# Nanobody design against a DUF503 domain-containing protein

The target was a DUF503 domain-containing protein from a Syntrophomonadaceae bacterium.

Target sequence: MLILYGTIEIFMPYSNSLKAKRKIVNSLVDRLRKRVNLSISEVDYHDLWQRSLIGFAIVNSNQKELEKYVTYINDTLFNYFSDIEITAFDYDIISIENN

Starting nanobody, numbered sequentially rather than by an antibody scheme: QVQLVESGGGLVQAGGSLRLSCAVSGRNSNPYFMGWFRQAPGKEREFVAGINSDGDIIYVADSAKGRFTISRDNAKNSVYLQMDSLKPEDTALYYCAAANAVSPRTLPRPEGYKYWGQGTQVTVSS

Co-folded model of the target and the binder:
Amino acid sequence: MLILYGTIEIFMPYSNSLKAKRKIVNSLVDRLRKRVNLSISEVDYHDLWQRSLIGFAIVNSNQKELEKYVTYINDTLFNYFSDIEITAFDYDIISIENN
Amino acid sequence: QVQLVESGGGLVQAGGSLRLSCAVSGRNSNPYFMGWFRQAPGKEREFVAGINSDGDIIYVADSAKGRFTISRDNAKNSVYLQMDSLKPEDTALYYCAAANAVSPRTLPRPEGYKYWGQGTQVTVSS
Repeated sequence: MLILYGTIEIFMPYSNSLKAKRKIVNSLVDRLRKRVNLSISEVDYHDLWQRSLIGFAIVNSNQKELEKYVTYINDTLFNYFSDIEITAFDYDIISIENN
Repeated sequence: QVQLVESGGGLVQAGGSLRLSCAVSGRNSNPYFMGWFRQAPGKEREFVAGINSDGDIIYVADSAKGRFTISRDNAKNSVYLQMDSLKPEDTALYYCAAANAVSPRTLPRPEGYKYWGQGTQVTVSS
């Protein structure tokens, strides 16, 4: 069993209120959930207007499928959220097996 | 986590061709975005071409359009820059760079790329 887990840190230069930030983050999270079977939520900077740290995890048996999902996440951010900046994108894959 | 090694540079006469290669290794051998930058003496690094992990060509500099072609072979963990019709102005140190993510706002900025090769020299004589 493989688990891909990571964080996405974003900067939203055009967000000028907490409400505006939450609209962007909720739209991002909702769009990713539609395309990928993942756990995802904002995990830090909840009260900041222009920053968010988003945590995610994906379970799969196939490493190539996990890598394909990373590509989907990046394509989504690049194509549909072009007004934000990705300040960090960090992830790792762990294997959980009998051994 | 990602290691990049460029090759294929050298001395070539104007009008000639070179193919640069960038071998990708380390824990993540398939970063989302790969690009080529170049730096001539006394100038800032210039973004030349970029390609995503789907093989979509995202950027080619105006100075390189029609002459340079970026390509990616994920099975070989490699990125290539085919440079044709070379000019003396193309003389520079060419760097392979990688990022786990990019945004349209920061795409041409060297600061958006976490991983860099040591560079390969291209010298075009007149």

All structures and binding effects here were computed, not measured, and may be mistaken.

## Round 1: Ala101→Tyr/Gly112→Ala

Against the starting design, the CDR3 substitutions Ala101→Tyr/Gly112→Ala were predicted to be severely damaging. The binder's Ala101 had rested against target Ile86 and Phe89, while Gly112 had no lasting contact. The variant could not be docked reliably, so the added bulk and the loss of a flexible glycine both remained possible causes.

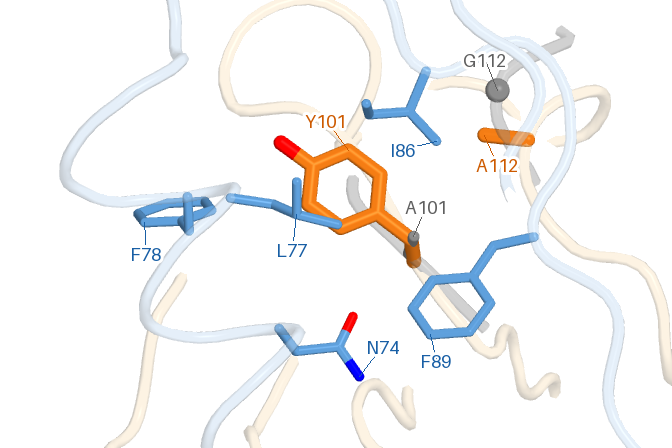
Ala101→Tyr/Gly112→Ala near target Asn74, Ile86 and Phe89, with old side chains in gray, new ones in orange and target residues in blue. Throughout, dashed lines are the polar contacts of just the one model drawn; a bond that most other predictions lack is treated as absent in the text.

## Round 2: Arg27→Gly/Ser103→Thr

Arg27→Gly/Ser103→Thr was predicted to be highly damaging. The binder's Arg27, in CDR1, had formed a salt bridge with target Asp92, which glycine cannot do. Its Ser103, in CDR3, had grazed target Phe78 and Ile84 to Ile86, where branched threonine may have been cramped. No dependable complex emerged, and the starting design stayed.

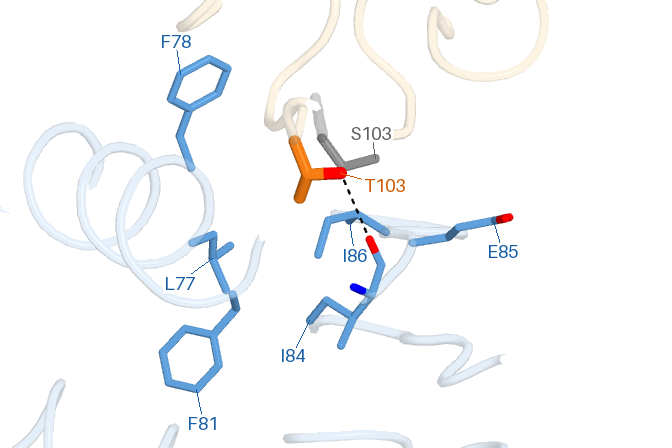
Ser103→Thr beside target Phe78, Ile84, Glu85 and Ile86.

## Round 3: Val102→Ala/Arg105→Tyr

For the CDR3 pair Val102→Ala/Arg105→Tyr, the prediction was strongly damaging. The binder's Val102 had leaned on target Phe78, and its Arg105 had made a hydrogen bond to target Tyr14 and a salt bridge with Glu85. With one side chain shortened and the other uncharged, the binder's placement became uncertain, and the pair was dropped.

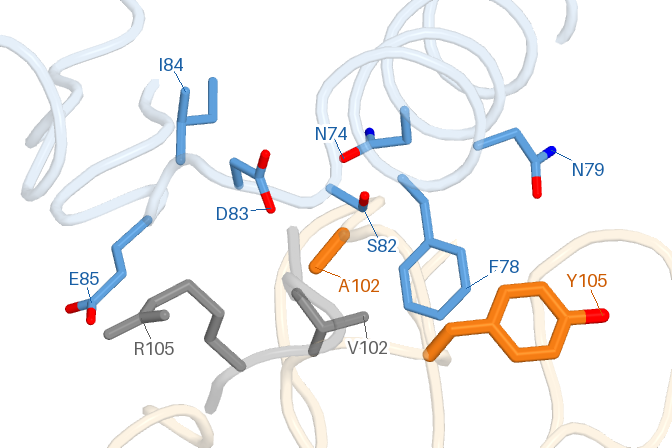
Val102→Ala/Arg105→Tyr laid onto the earlier pose, near target Phe78, Asp83 and Glu85.

## Round 4: Pro104→Gln/Arg105→Leu

Pro104→Gln/Arg105→Leu, in CDR3, was predicted to be advantageous and became the best design so far. The binder's Gln104 kept proline's contacts with target Phe78 and Ser82 and added a hydrogen bond to the Phe78 backbone. Its Leu105 gave up arginine's polar bonds and nestled against target Pro13, Asp83, Ile84 and Glu85, while binder Leu107 reached target Phe78. The salt bridge from position 105 thus appeared dispensable, though neither substitution could be credited alone.

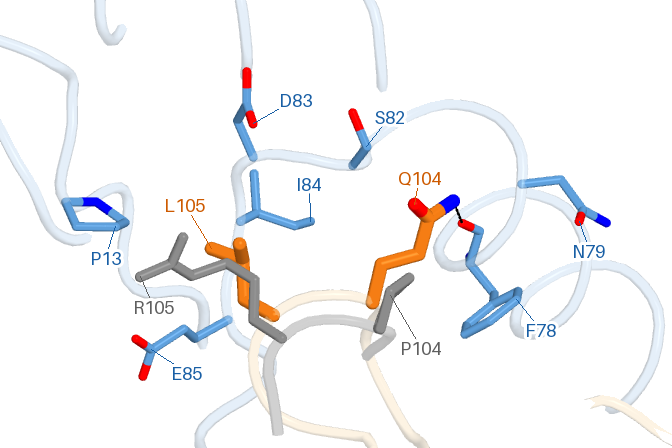
Pro104→Gln/Arg105→Leu with target Pro13, Phe78 and Ser82 to Glu85.

## Round 5: Tyr32→Leu/Ala101→Leu

Compared with the round 4 design, Tyr32→Leu/Ala101→Leu was predicted to be severely damaging. The binder's Tyr32, in CDR1, had covered target helix residues Thr71, Asn74 and Asp75 and hydrogen-bonded to Asp75. Leucine lacks both the ring and the hydroxyl, and it may also have fitted poorly at position 101, by target Ile86 and Phe89. No trustworthy arrangement was found.

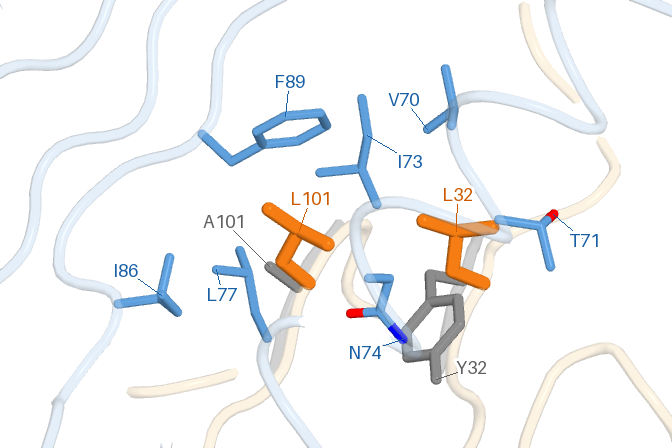
Tyr32→Leu/Ala101→Leu near target Thr71, Asn74, Ile86 and Phe89.

## Round 6: Ser53→Val/Ala101→Tyr

The prediction for Ser53→Val/Ala101→Tyr was advantageous, and both were carried forward. In CDR2, Val53 replaced serine's hydrogen bond to target Thr71 with nonpolar contact. The binder's Tyr101 spread along the target strand over Ile86, Ala88 and Phe89. Binder Arg27 lost its salt bridge to target Asp92, and binder Asn100 let go of target Phe89. Tyrosine could evidently fit at 101, suggesting that round 1 had reflected Gly112→Ala or the different background.

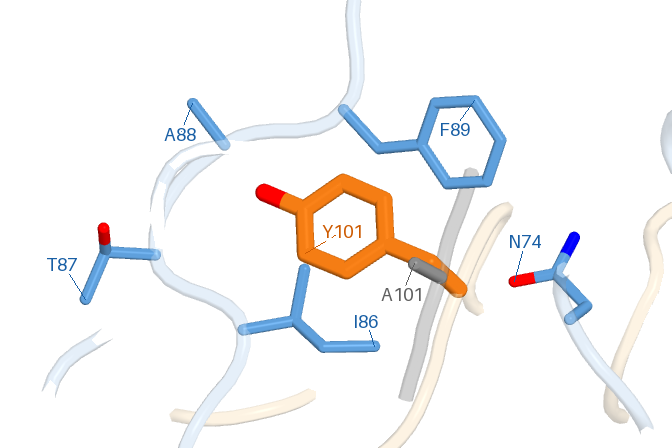
Ala101→Tyr against target Ile86, Ala88 and Phe89.

## Round 7: Val53→Glu

Val53→Glu was predicted to be tolerated, with no clear gain or loss. The binder's glutamate hydrogen-bonded to target Thr71 where valine had simply touched it, and binder Ser103 slipped off target Glu85. Threonine offers both a hydroxyl and a methyl group, which may explain why either partner served. Val53 was retained.

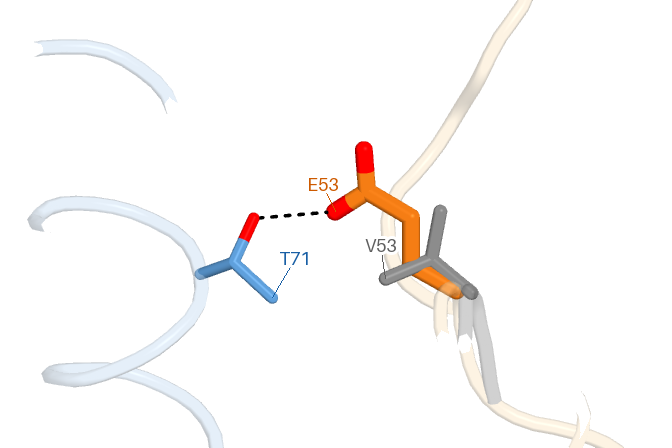
Val53→Glu next to target Thr71.

## Round 8: Tyr101→Leu/Gln104→Arg

Tyr101→Leu/Gln104→Arg was predicted to be very damaging. It removed the binder's ring from target Ile86, Ala88 and Phe89, and put a longer, charged side chain where glutamine had bonded to the backbone of target Phe78. Either could explain why the variant had no well-defined binding position, and neither was kept.

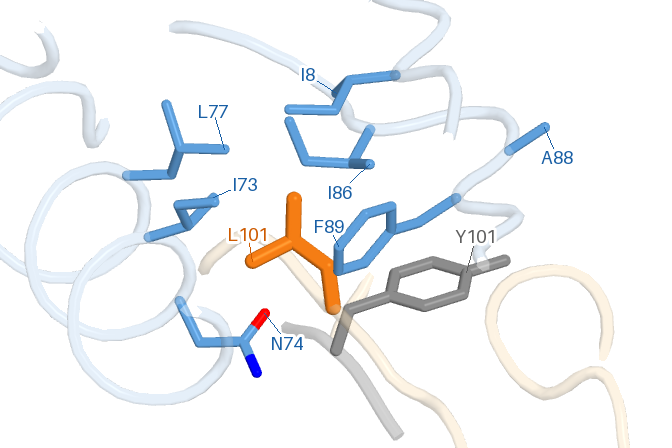
Tyr101→Leu near target Asn74, Ile86, Ala88 and Phe89.

## Round 9: Asp54→Gln/Asn100→Gly

A strongly damaging effect was predicted for Asp54→Gln/Asn100→Gly. In CDR2, Asp54 had sat near the like charge of target Asp75, whereas Gln54 met target Glu67 and Lys68 and hydrogen-bonded to Thr71. In CDR3, Gly100 lost asparagine's backbone hydrogen bond to target Asn74 and only brushed Phe89. Binder Ile58 also left target Phe78. Any relief of repulsion seemed outweighed, perhaps by a looser CDR3.

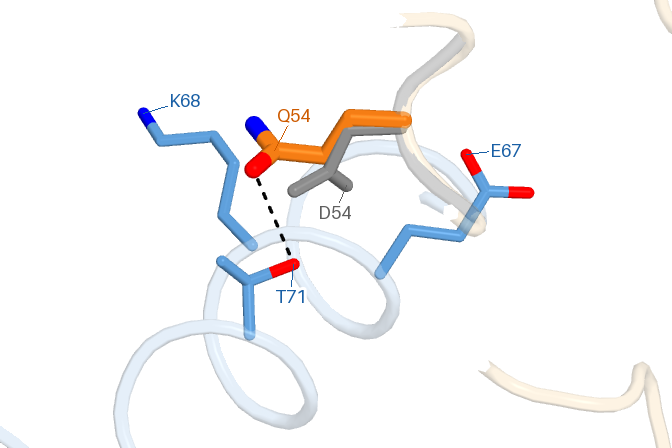
Asp54→Gln with the old binder laid onto the new pose, beside target Glu67, Lys68 and Thr71.

## Round 10: Leu107→Val

Leu107→Val, in CDR3, was predicted to be advantageous and gave a new best design so far. Valine touched target Phe78 as leucine had, but the surroundings shifted. Binder Tyr32 gained a hydrogen bond to the backbone of target Asp75 and binder Asn52 bonded to Asp75 too, although binder Asp56 came near that like charge. Binder Ile58 and Asn100 lost their holds on target Phe78 and Asn74, respectively. The shorter side chain may have let the binder settle better onto the helix.

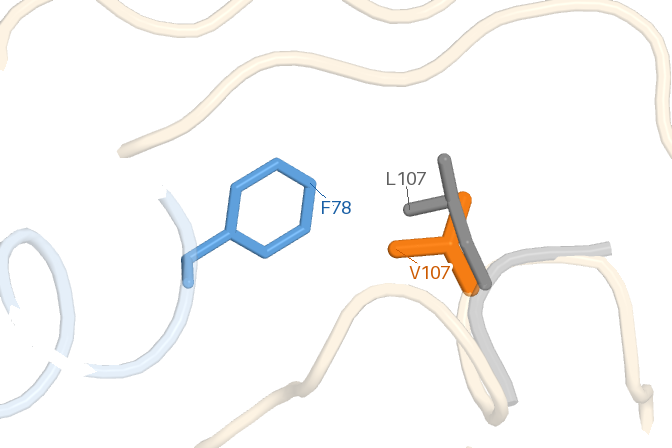
Leu107→Val against target Phe78.

## Round 11: Val107→Pro/Arg109→Lys

Relative to that design, Val107→Pro/Arg109→Lys was predicted to be highly damaging. The binder's Pro107 no longer held target Phe78, and Lys109 only skimmed target Glu85, arginine's salt-bridge partner. The hydrogen bonds to target Asp75 gained in round 10 vanished, while earlier ones from binder Asn28 and Asn100 returned. Proline may have reshaped CDR3, and keeping a positive charge did not preserve the salt bridge.

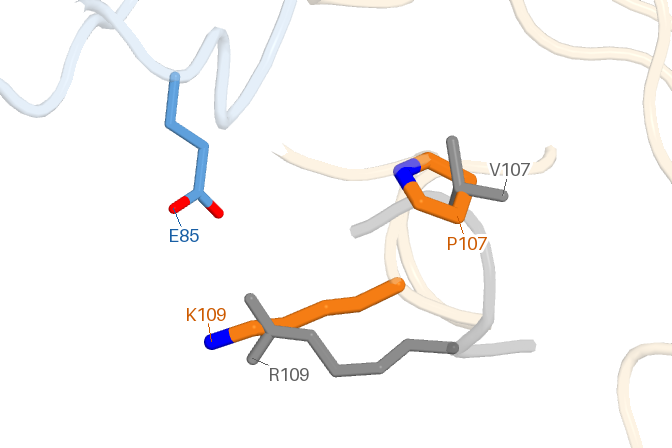
Val107→Pro/Arg109→Lys with the old binder laid onto the new pose, near target Glu85.

## Round 12: Ser103→Glu

On its own, Ser103→Glu was predicted to be severely damaging. The binder's serine had hydrogen-bonded to the backbone of target Ile84 and tucked against Ile86. With glutamate, no reliable complex formed in the model. The site probably had little room for a larger side chain, particularly an acidic one near target Glu85.

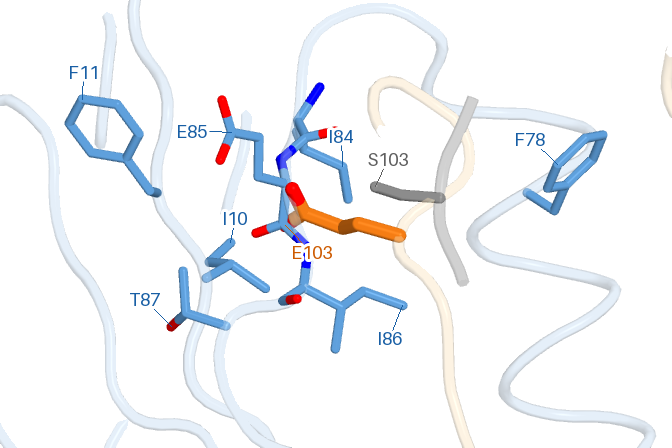
Ser103→Glu laid onto the earlier pose, beside target Ile84, Glu85 and Ile86.

## Round 13: Val53→His/Tyr101→Ile

Val53→His/Tyr101→Ile came out as strongly damaging in the prediction. The binder's Val53 had touched target Thr71, and its Tyr101 by now lay along target Ile86 to Phe89, hydrogen-bonding to the Thr87 backbone. Isoleucine could not supply that hydroxyl or flat surface, though histidine may also have contributed. The binder's position was left unresolved.

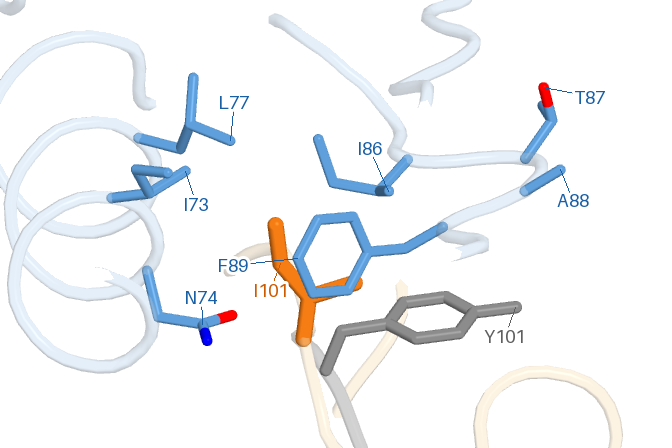
Tyr101→Ile near target Ile86, Thr87, Ala88 and Phe89.

## Round 14: Tyr101→Met/Leu105→Tyr

Tyr101→Met/Leu105→Tyr was predicted to be very damaging, with no convincing docked structure. Methionine could not reproduce the binder's hydrogen bond to target Thr87. Tyrosine at 105 may have been too bulky for leucine's niche among target Pro13 and Asp83 to Glu85, as it may have been in round 3, but it was not tested alone.

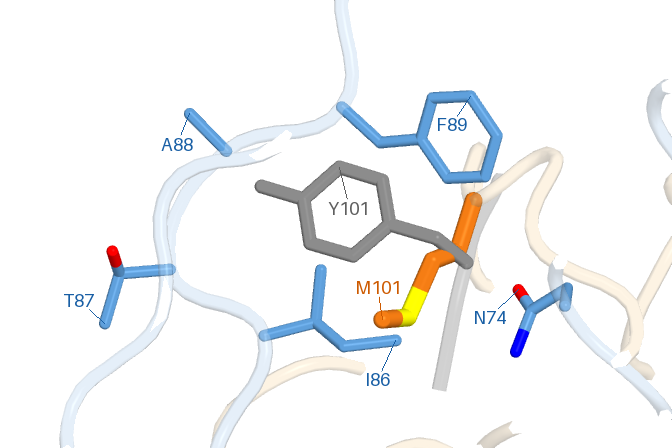
Tyr101→Met laid onto the earlier pose, along target Ile86 to Phe89.

## Round 15: Leu105→Val/Thr106→Lys

The neighbouring substitutions Leu105→Val/Thr106→Lys were predicted to be severely damaging. Valine may have been too short to fill the binder's spot by target Pro13 and Ile84. Lysine might have paired with target Glu85, which binder Thr106 had touched, but the modelled complex was too uncertain to show this. Leu105 and Thr106 stayed.

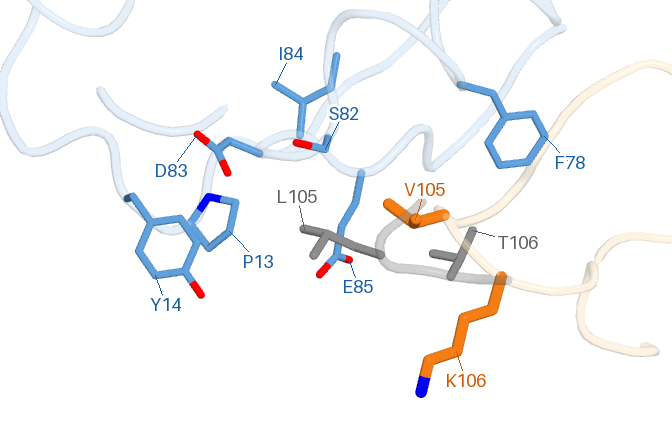
Leu105→Val/Thr106→Lys near target Pro13, Asp83, Ile84 and Glu85.

## Round 16: Tyr101→Phe/Leu105→Arg

For Tyr101→Phe/Leu105→Arg, the predicted effect was highly damaging. The binder's Phe101 kept target Ile86 and Phe89 but traded Thr87 and Ala88, including the hydrogen bond, for helix residues Asn74, Leu77 and Phe78. Its Arg105 exchanged leucine's snug fit for a salt bridge with target Glu85. Binder Tyr32 and Ser103 lost hydrogen bonds to the target backbone, and binder Ile57 left target Asp75. The tyrosine hydroxyl may have anchored the ring on the strand, although this pair did not isolate it.

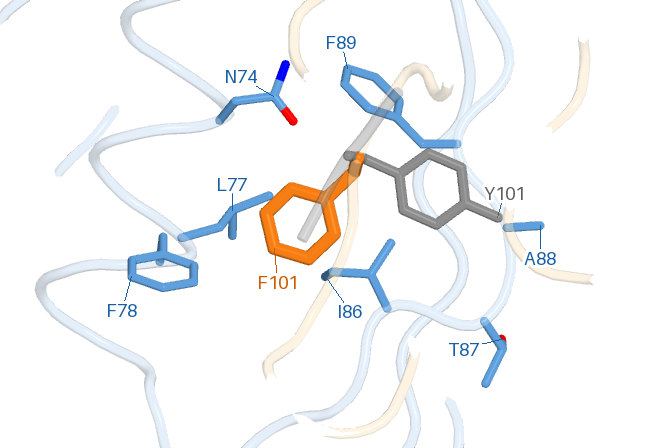
Tyr101→Phe among target Asn74, Leu77, Phe78, Ile86 and Phe89.

## Round 17: Tyr32→Arg/Asn52→Ser

Tyr32→Arg/Asn52→Ser was predicted to be strongly damaging. Both original binder residues had hydrogen-bonded to target Asp75, and the tyrosine had also covered Thr71 and Asn74. Arginine offered a complementary charge, yet the variant found no credible fit. The ring's shape and the asparagine's reach may have mattered more than charge.

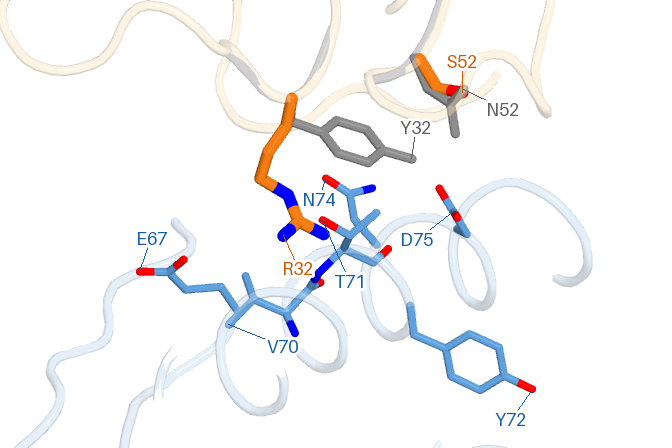
Tyr32→Arg/Asn52→Ser laid onto the earlier pose, near target Thr71, Asn74 and Asp75.

## Round 18: Tyr59→Leu/Val102→Ala

Tyr59→Leu/Val102→Ala was predicted to be advantageous and replaced the round 10 design as the best design so far. In CDR2, Leu59 reached target Phe78, whereas tyrosine had made no lasting contact. The binder's Ala102 preserved valine's backbone hydrogen bond to target Asn74 and its contact with Phe78, which binder Phe33 now joined. The smaller side chains may together have let the binder close around that ring. In hindsight, round 3 more likely reflected Tyr105 or the earlier background.

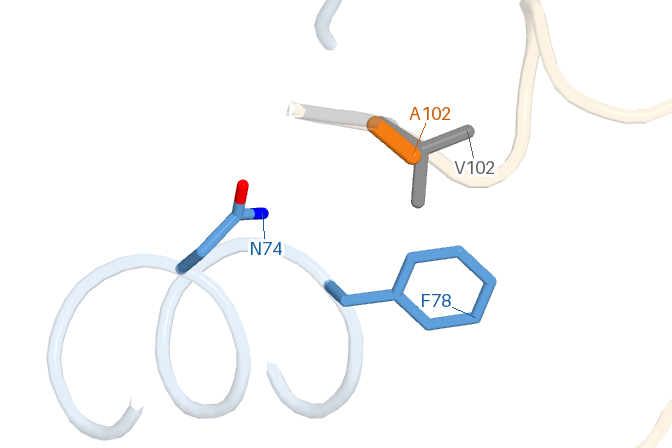
Val102→Ala beside target Asn74 and Phe78.

## Round 19: Asp54→Glu/Leu105→His

Asp54→Glu/Leu105→His was predicted to be damaging, though less so than the earlier setbacks, and was not kept. The binder's Glu54 touched target Thr71 but remained near the like charge of Asp75. Its His105 hydrogen-bonded to the backbone of target Ser82 and kept Asp83, but lost Pro13 and Ile84. Binder Tyr32 lost its bond to the target Asp75 backbone, and binder Ala102 left target Phe78. The new contacts apparently did not repay these losses.

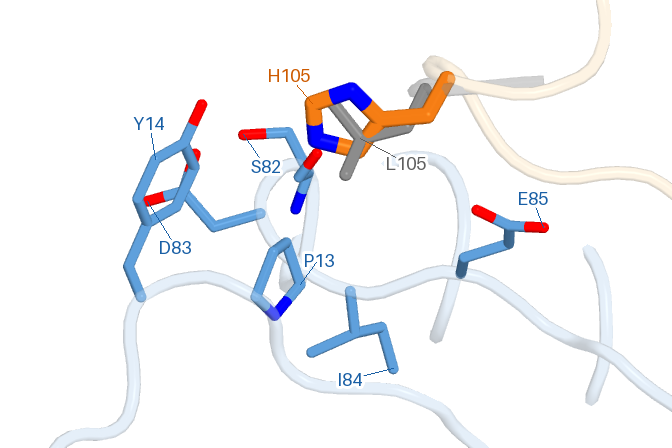
Asp54→Glu/Leu105→His, showing His105 near target Pro13, Ser82, Asp83 and Ile84.

## Final design

The best design overall came from round 18 and carried Ser53→Val/Tyr59→Leu/Ala101→Tyr/Val102→Ala/Pro104→Gln/Arg105→Leu/Leu107→Val. It was predicted to be far better than the start, with a confidently modelled interface.

Final sequence: QVQLVESGGGLVQAGGSLRLSCAVSGRNSNPYFMGWFRQAPGKEREFVAGINVDGDIILVADSAKGRFTISRDNAKNSVYLQMDSLKPEDTALYYCAAANYASQLTVPRPEGYKYWGQGTQVTVSS

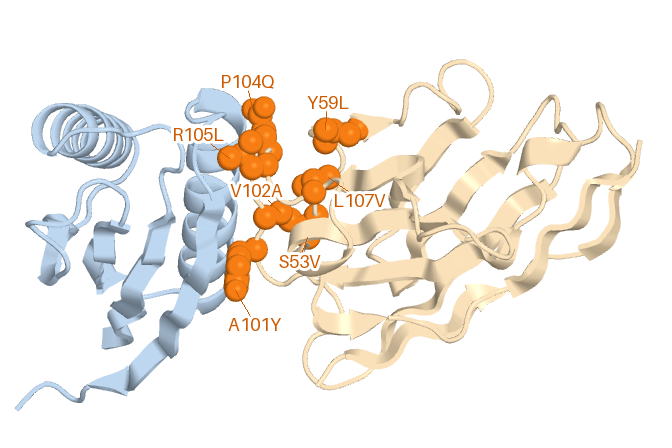
The final complex, with the target in pale blue, the binder in pale orange and side chains that differ from the start as orange spheres.

## What the predictions favored

On the target helix, the predictions favored surrounding Phe78 with mostly nonpolar binder residues: Phe33, Ile57, Leu59, Ala102 and Val107, with Gln104 bonding to its backbone. Target Asp75 suited neutral hydrogen-bond donors, the binder's Tyr32 and Asn52. Binder position 53, facing target Thr71, accepted valine or glutamate.

Along the target strand, they favored binder Tyr101 lying over Ile86 to Phe89 and bonding to the Thr87 backbone, a small serine at 103, and Arg109 paired with target Glu85. Binder position 105 did best with leucine against target Pro13 and Ile84.

The clearest thing to avoid was glutamate at binder position 103. Variants that replaced the binder's Tyr32, Tyr101 or Leu105, or introduced Gly100 or Pro107, also fared poorly, although each carried a second substitution. Overall, the predictions favored close fit and hydrogen bonds to the target backbone over adding charges to match its acidic residues.